Refining an antibody Fv against a DUF255 domain-containing protein

The target, a DUF255 domain-containing protein from Pedobacter frigiditerrae: MKYLLIVMLMISSLSSKAQKIYSFNQLDSLQNIEKKNIIVFVSASWCNYCKAMDETVFKEPAIIKLLDQQYYFVELNAEDQTPIVYQNHKFSFNPSLGFHEMAIILANKQKLTFPSIYILTNANEILYQHKGFIKATNLFKVLNNIKY

The starting antibody Fv: VH: DVQLQESGPSLVKPSQTLSLTCSVTGDSISSDTWSWIRKFPGNRLEYMGYVNDDDETHYNPSLKSRISITRDTSKNQYYLDLNSVTTEDTATYYCANTYSFYWGQGTLVTVSA VL: DIVLTQSPATLSVTPGNSVSLSCRASQSIFIALHWYQQKSHESPRLLIKAASTLASGIPSRFSGSGSGTDFTLSINSVETEDFGMYFCQQDFYLVDTFGGGTKLEIK

Backbone model:
């Protein structure tokens, strides 16, 4: 009984870790080590629903565990002016449109909405997209149903 | 399966407006992005523009003052209007969903006096 | 505008031989390059999406490669049904462009 309680407490303590967040700039190196699907959270600094997802959905222990095991989680601020170098291409901020090219390209001519979620393979195939806020329970179902 | 079908006149006189309809079956046009593309004699393809899931449009700059693309989600249709046509607008016109790579069969429109 | 230059304009090949078709972009388009076949009186048929992904139902003798500005469509062991026009398309930004096409014909 004591040993099982200690193990359960240790597992619970591990699951309370903060969500690991990567940048697109890190993905090439990471994919060379271990190939995983990518989840991209597209946000803007003024977006209250984006902040709400950061403070709730991406803090859920079940979401954190699933993302750590099966995905590279990337947060993309659509108004960030810092270039992204990904798979031998430099993606830059587009001053005419007021957004980063990566956000524009992910939206694929559709309305750019914040927040947005994209799930990609390591070959950049879009497996899932969602516009707007998504609850943790619904996101968990999506993440758990996608196979690498 | 998703199917796209162009309909409209096959002959239009110069200076008139060319109006085409794309009827979509097998999916709803309320989401995604819907395009018009034309193929000229001599096999040159030109992207004309799109209407998206929020009725936002973007047009090829070469056509910007003459083109209008609209949709009617209740009919599951979207439309092309090309104003002030000339014989150089003679082409096969396609409706297409370029996100999912669906194309209509194409309709030849001849602009002739 | 992003200009796509296809070469050669015409390619004559004996069935059973392999060929490569070129598409070059005037500026980098990452992997946002798609390949189509169009036979007479037909709609364009998607062969390759995103530079290298084989479209559903397309024979494995077709393959695509490249990124940035230089892209190649390869056909291993050309079959008689492969003759026709081949186009590349880019959709990197909001206005797509197409290459001028390559006609694949029997030698």
């Amino acid at each position: 009984m004591k040993y099982l309680l200690i193990v359960m407490l240790m597992i619970s303590s591990l699951s309370s870790k903060a969500q690991k967040i990567y940048s697109f700039n890190q993905l090439d190196s990471l994919q060379n080590i271990e190939k995983k699907n990518i989840i991209v959270f597209v946000s803007a600094s003024w977006c209250n629903y984006c902040k709400a997802m950061d403070e709730t959905v991406f803090k859920e222990p079940a979401i954190i565990k699933l993302l750590d095991q099966q995905y590279y989680f990337v947060e993309l601020n659509a108004e960030d002016q810092t270039p992204i170098v990904y798979q031998n291409h430099k993606f830059s901020f587009n001053p005419s449109l007021g957004f980063h090219e990566m956000a524009i390209i992910l939206a694929n001519k559709q309305k750019l909405t914040f927040p947005s979620i994209y799930i990609l393979t390591n070959a950049n195939e879009i497996l899932y997209q969602h516009k707007g806020f998504i609850k943790a329970t619904n996101l968990f179902k999506v993440l758990n149903n996608i196979k690498y | 399966d998703v199917q796209l079908q162009e309909s409209g006149p096959s002959l239009v006189k110069p200076s008139q407006t060319l109006s085409l309809t794309c009827s979509v079956t097998g999916d709803s046009i309320s989401s995604d992005t819907w395009s018009w593309i034309r193929k000229f004699p001599g096999n040159r393809l030109e992207y004309m523009g799109y209407v998206n899931d929020d009725d936002e449009t973007h047009y090829n700059p070469s056509l910007k003052s003459r083109i209008s693309i609209t949709r009617d989600t209740s009919k599951n249709q979207y439309y092309l209007d090309l104003n002030s046509v000339t014989t150089e607008d003679t082409a096969t016109y396609y409706c297409a969903n370029t996100y999912s790579f669906y194309w209509g069969q194409g309709t030849l429109v001849t602009v002739s006096a | 505008d992003i200009v796509l230059t296809q070469s050669p304009a015409t390619l004559s090949v004996t069935p059973g031989n392999s060929v490569s078709l070129s598409c070059r972009a005037s500026q980098s388009i990452f992997i946002a390059l798609h390949w189509y076949q169009q036979k007479s009186h037909e709609s364009p048929r998607l062969l390759i999406k995103a530079a290298s992904t084989l479209a559903s139902g397309i024979p494995s003798r077709f393959s695509g490669s490249g990124s940035g500005t230089d892209f190649t469509l390869s056909i291993n062991s050309v079959e008689t049904e492969d003759f026709g026009m081949y186009f590349c398309q880019q959709d990197f930004y909001l206005v797509d462009t197409f290459g001028g096409g390559t006609k694949l014909e029997i030698k």

Residues are numbered sequentially along each chain, not by an antibody scheme. The site centres on a target loop running from Asn108 to Lys111, which the heavy chain surrounds and light-chain CDR3 also reaches. Elsewhere, the light chain meets the target's strand residues Tyr86, His89 and Phe91, its helical residues Glu101 and Ile105, and its loop residue Asn124. All structures and changes in binding described here are computed, and none is measured.

In step 1, heavy-chain Tyr50Leu and light-chain Asp96Trp are predicted to render the binder far less sticky toward the target. Both original residues meet target Lys109, the tyrosine by packing and the aspartate by a salt bridge. The variant cannot be placed reliably, so disruption of the lysine's surroundings is only an inference. The starting design remains the current lead.

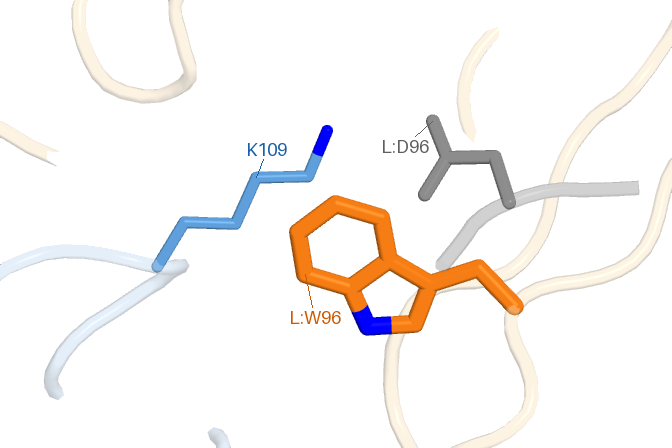
Light-chain Asp96Trp beside target Lys109, with the old side chain gray, the new one orange and the target blue. Each close-up shows one of several predicted models, with close polar atoms joined by dashes; the text follows the consensus of the predictions, so the two can differ.

Should the binder carry heavy-chain Asp53Tyr and light-chain Ser28Thr, as in step 2, its predicted affinity falls steeply. Asp53, in CDR2, lies against target Gln110, hydrogen-bonds to the Lys111 backbone and pairs with Lys131, while Ser28, in CDR1, hydrogen-bonds to target His89. No dependable structure emerges, but a neutral tyrosine cannot replace the charge pairing. Neither replacement is kept.

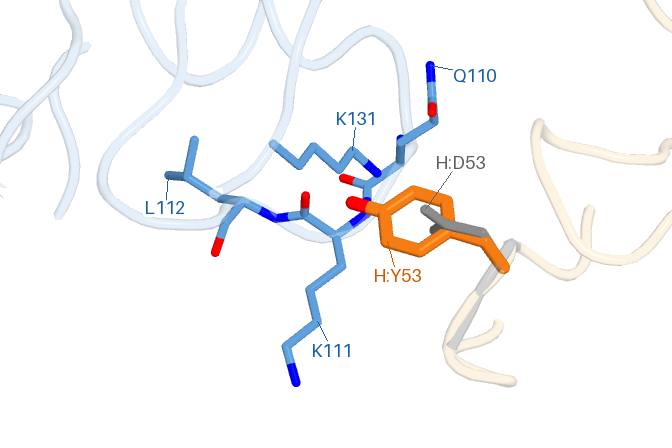
Heavy-chain Asp53Tyr, laid onto the earlier pose, with target Gln110, Lys111, Leu112 and Lys131.

With light-chain Ser28Asp and Ile29Leu, the step 3 binder is expected to bind about as avidly as the current lead. The aspartate preserves the hydrogen bond to target His89 and adds some packing, while the leucine gives up a marginal contact with that histidine. Either small polar side chain appears to serve at position 28. The lead is unchanged.

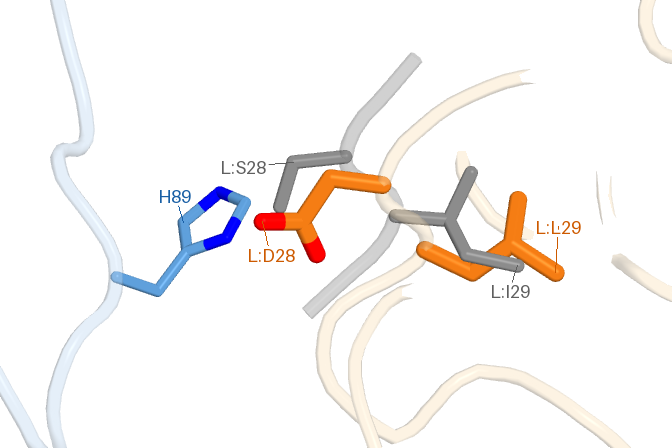
Light-chain Ser28Asp and Ile29Leu near target His89.

In step 4, light-chain Leu94Met and Asp96Ser leave the modelled binder about as sticky as before. Methionine rests against target Lys109 as leucine does, but serine loses the salt bridge and only grazes the lysine. That bridge therefore seems dispensable, at least alongside the methionine. The pair is not carried forward.

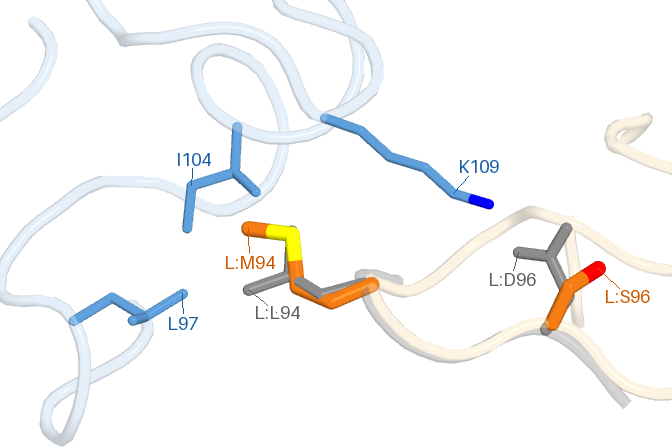
Light-chain Leu94Met and Asp96Ser with target Leu97, Ile104 and Lys109.

When the binder carries heavy-chain Thr33Val and Tyr99Leu in step 5, its predicted affinity rises. Val33, in CDR1, retains the contact with target Lys109, and Leu99, in CDR3, retains that with Asn108. Both now also reach target Gln110, which suggests that compact aliphatic groups fit well against the carbon portions of this polar loop. Their separate contributions are unknown, and both enter the current lead.

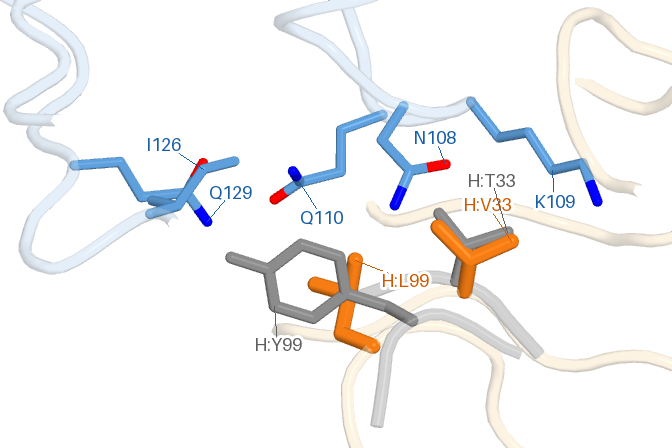
Heavy-chain Thr33Val and Tyr99Leu with target Asn108, Lys109, Gln110, Ile126 and Gln129.

With heavy-chain Asp53Tyr and Leu99Phe, the step 6 binder is expected to bind far less avidly than the current lead. Phenylalanine keeps the leucine's partners. Tyrosine hydrogen-bonds to target Gln110 and lies against Lys131, but forfeits the aspartate's salt bridge and its bond to the Lys111 backbone. Heavy-chain Asp54 switches its own bridge from target Lys111 to Lys131, and heavy-chain Tyr50 and Glu56 gain contacts with the loop, apparently without compensating. Two large setbacks now implicate Asp53Tyr, though neither isolates it. The lead stands.

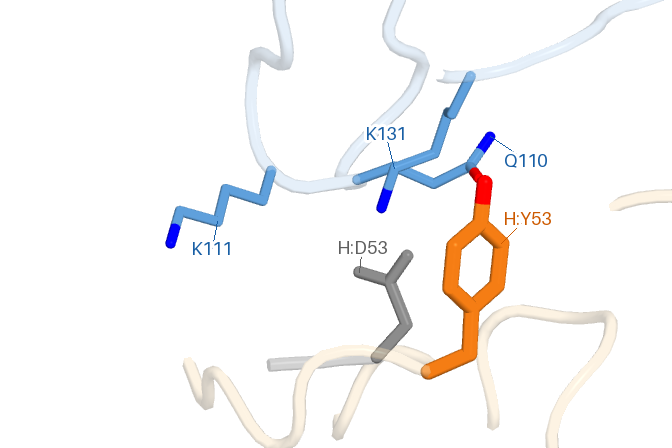
Heavy-chain Asp53Tyr with target Gln110, Lys111 and Lys131.

In step 7, heavy-chain Val33Phe and light-chain Leu94Arg make the binder much less sticky in the prediction. Val33 sits against target Lys109 and Gln110, and Leu94 brushes target Leu97 and Lys109. A large ring may crowd the loop, and arginine may repel the lysine, but there is no trustworthy structure to confirm either idea. Both are discarded.

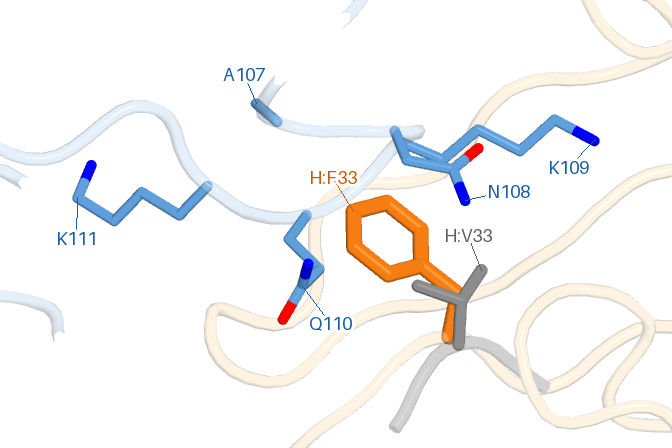
Heavy-chain Val33Phe, laid onto the earlier pose, with target Ala107 through Lys111.

Should the binder carry light-chain Phe30Asn and Ile31Val, as in step 8, its computed affinity drops sharply. Phe30 spans target Tyr86, Gln87, His89, Phe91 and Asn124, and Ile31 also meets Asn124. Neither new residue holds a stable contact. Light-chain Ser28 also loses its bond to target His89, and heavy-chain Asp53 and Leu99 lose their packing against Gln110. A small amide is probably a poor substitute for a ring on this aromatic patch. The lead is retained.

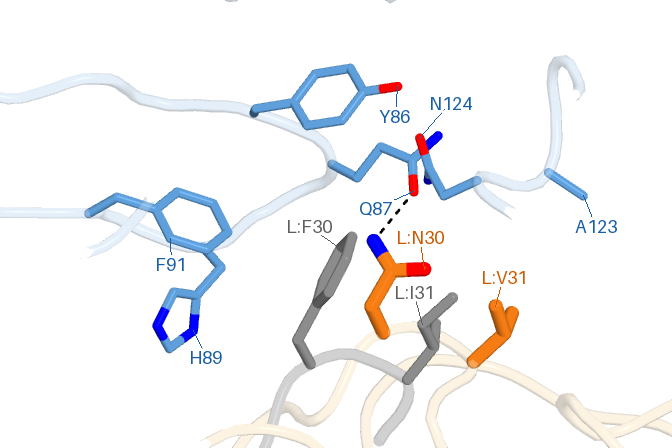
Light-chain Phe30Asn and Ile31Val with target Tyr86, Gln87, His89, Phe91 and Asn124.

With light-chain Ile31Val and Thr53Asn, the step 9 binder is expected to bind more avidly than the current lead. Valine maintains the packing against target Asn124. In CDR2, Thr53 only skims target Glu125, whereas the longer asparagine settles against it and hydrogen-bonds to the Ala123 backbone. Light-chain Lys49, in the framework, also gains packing and a salt bridge with Glu125. These added contacts plausibly explain the gain, and the tolerance of valine here points to Phe30Asn as the main liability in step 8. This variant becomes the current lead.

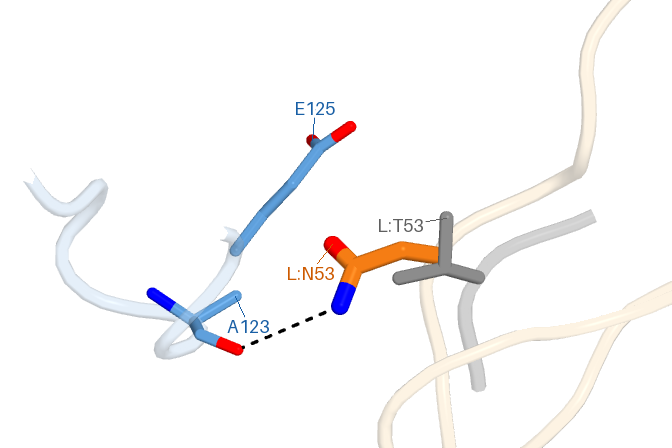
Light-chain Thr53Asn with target Ala123 and Glu125.

In step 10, heavy-chain Tyr50Arg and light-chain Leu94Tyr are predicted to render the binder far less sticky. Tyr50 lies against target Lys109, which Leu94 touches lightly. The variant's placement is uncertain, but an extra positive charge and added bulk beside the lysine could both be unfavorable. The lead stays as it is.

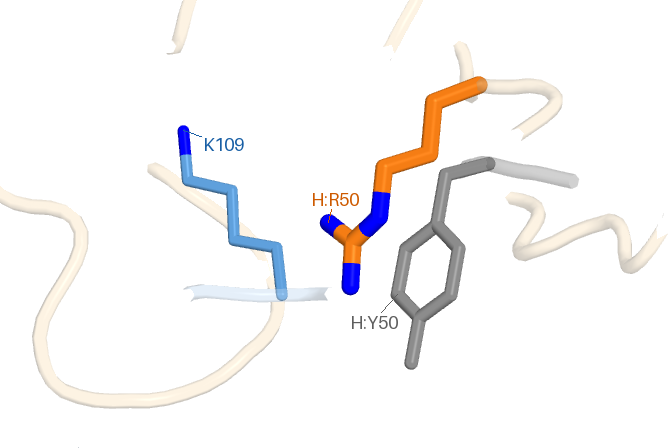
Heavy-chain Tyr50Arg beside target Lys109.

When the binder carries light-chain Val31Thr and Tyr93Asn in step 11, its predicted affinity rises. Threonine resembles valine in shape but bears a hydroxyl, and it exchanges packing against target Asn124 for a hydrogen bond. In CDR3, Tyr93 hydrogen-bonds to target Asn94 and lies against Glu101, while its replacement merely grazes Lys109. The new bond at position 31 may help, but the contacts do not explain why losing the tyrosine is tolerated. Both replacements join the current lead.

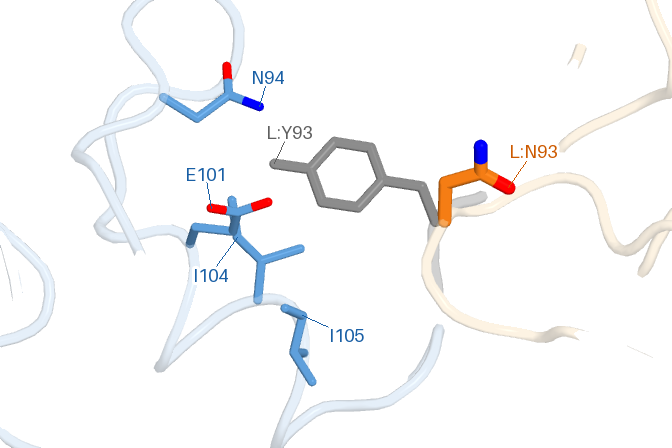
Light-chain Tyr93Asn with target Asn94, Glu101, Ile104 and Ile105.

With light-chain Phe92Tyr and Asp96Asn, the step 12 binder is expected to bind much less avidly than the current lead. The whole binder shifts on the target. Position 92 leaves target His89 and Ile105 for a faint contact with Asn48, and position 96 loses its salt bridge to Lys109. Because step 4 tolerates the loss of that bridge, suspicion falls on the added hydroxyl at a packed position, although asparagine may also contribute. Neither is kept.

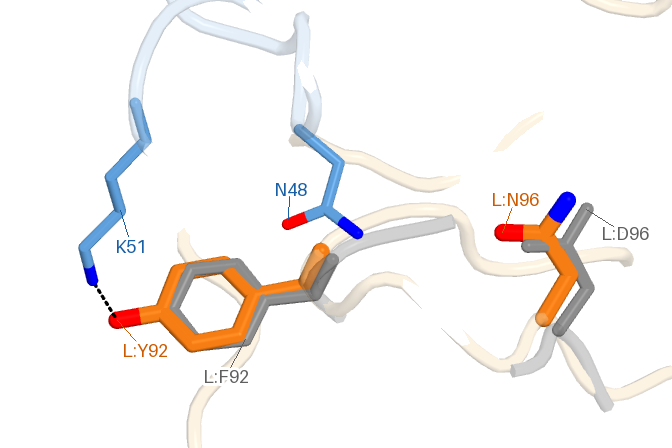
Light-chain Phe92Tyr and Asp96Asn, with the old binder laid onto the new pose, near target Asn48 and Lys51.

In step 13, light-chain Phe30Ile and Leu94Phe make the modelled binder less sticky. Isoleucine still meets target Gln87, His89 and Phe91 but misses Tyr86 and Asn124, suggesting that it covers the patch less well than a flat ring. Position 94 trades target Lys109 for Leu97 and Ile104, and light-chain Asn53 loses its bond to the target backbone at Ala123. The lead is unchanged.

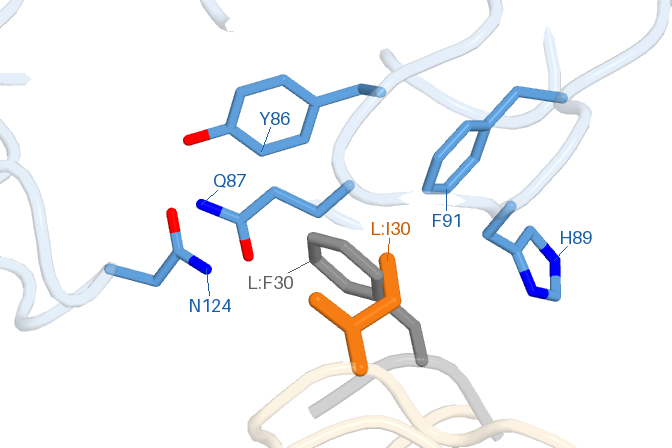
Light-chain Phe30Ile with target Tyr86, Gln87, His89, Phe91 and Asn124.

Should the binder carry heavy-chain Leu99Tyr and light-chain Asn53Lys, as in step 14, its predicted affinity falls greatly. The restored tyrosine meets target Asn108 but not Gln110. Lysine keeps the bond to target Ala123 yet no longer packs against Glu125, despite their opposite charges. Light-chain Lys49 loses its packing there too, and light-chain Phe30 and Thr31 release target Asn124. Two regions seem to loosen at once, and the pair is set aside.

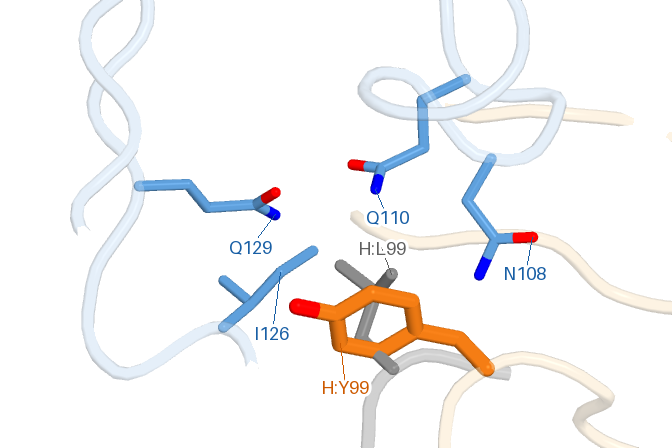
Heavy-chain Leu99Tyr with target Asn108, Gln110, Ile126 and Gln129.

The best design overall comes from step 11 and is predicted to bind far better than the start. It carries heavy-chain Thr33Val and Tyr99Leu with light-chain Ile31Thr, Thr53Asn and Tyr93Asn.

Its sequence: VH: DVQLQESGPSLVKPSQTLSLTCSVTGDSISSDVWSWIRKFPGNRLEYMGYVNDDDETHYNPSLKSRISITRDTSKNQYYLDLNSVTTEDTATYYCANTLSFYWGQGTLVTVSA VL: DIVLTQSPATLSVTPGNSVSLSCRASQSIFTALHWYQQKSHESPRLLIKAASNLASGIPSRFSGSGSGTDFTLSINSVETEDFGMYFCQQDFNLVDTFGGGTKLEIK

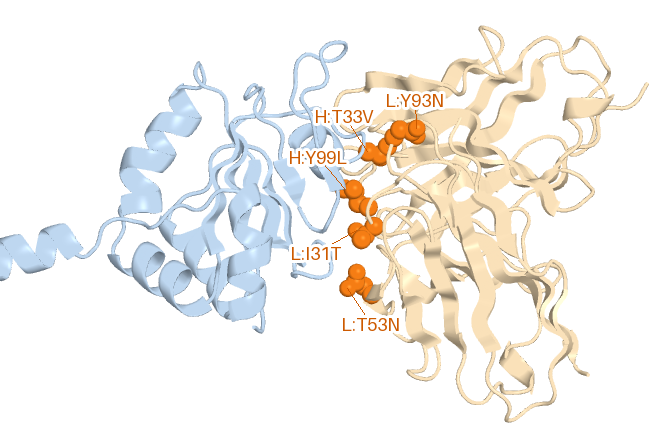
The whole final complex, with the target pale blue, the binder pale orange and side chains that differ from the start as orange spheres.

The predictions favor a binder that encloses the target's Asn108 to Lys111 loop with compact aliphatic side chains at heavy-chain positions 33 and 99, tyrosine at 50, asparagine at 52, and acidic residues at 53, 54 and 56 facing target Lys111 and Lys131. On the light chain, they favor phenylalanine at 30 for the aromatic patch and at 92 for target His89 and Ile105. Along the target's Ala123 to Glu125 loop, they favor small, neutral hydrogen-bonding residues at light-chain 31 and 53, supported by light-chain Lys49.

Light-chain positions 28, 29, 93, 94 and 96 accept some variation. Since replacements come in pairs, the cautions are inferences: avoid extra bulk or positive charge around target Lys109, aromatic rings at heavy-chain 33, 53 and 99, and changes to the light-chain phenylalanines at 30 and 92.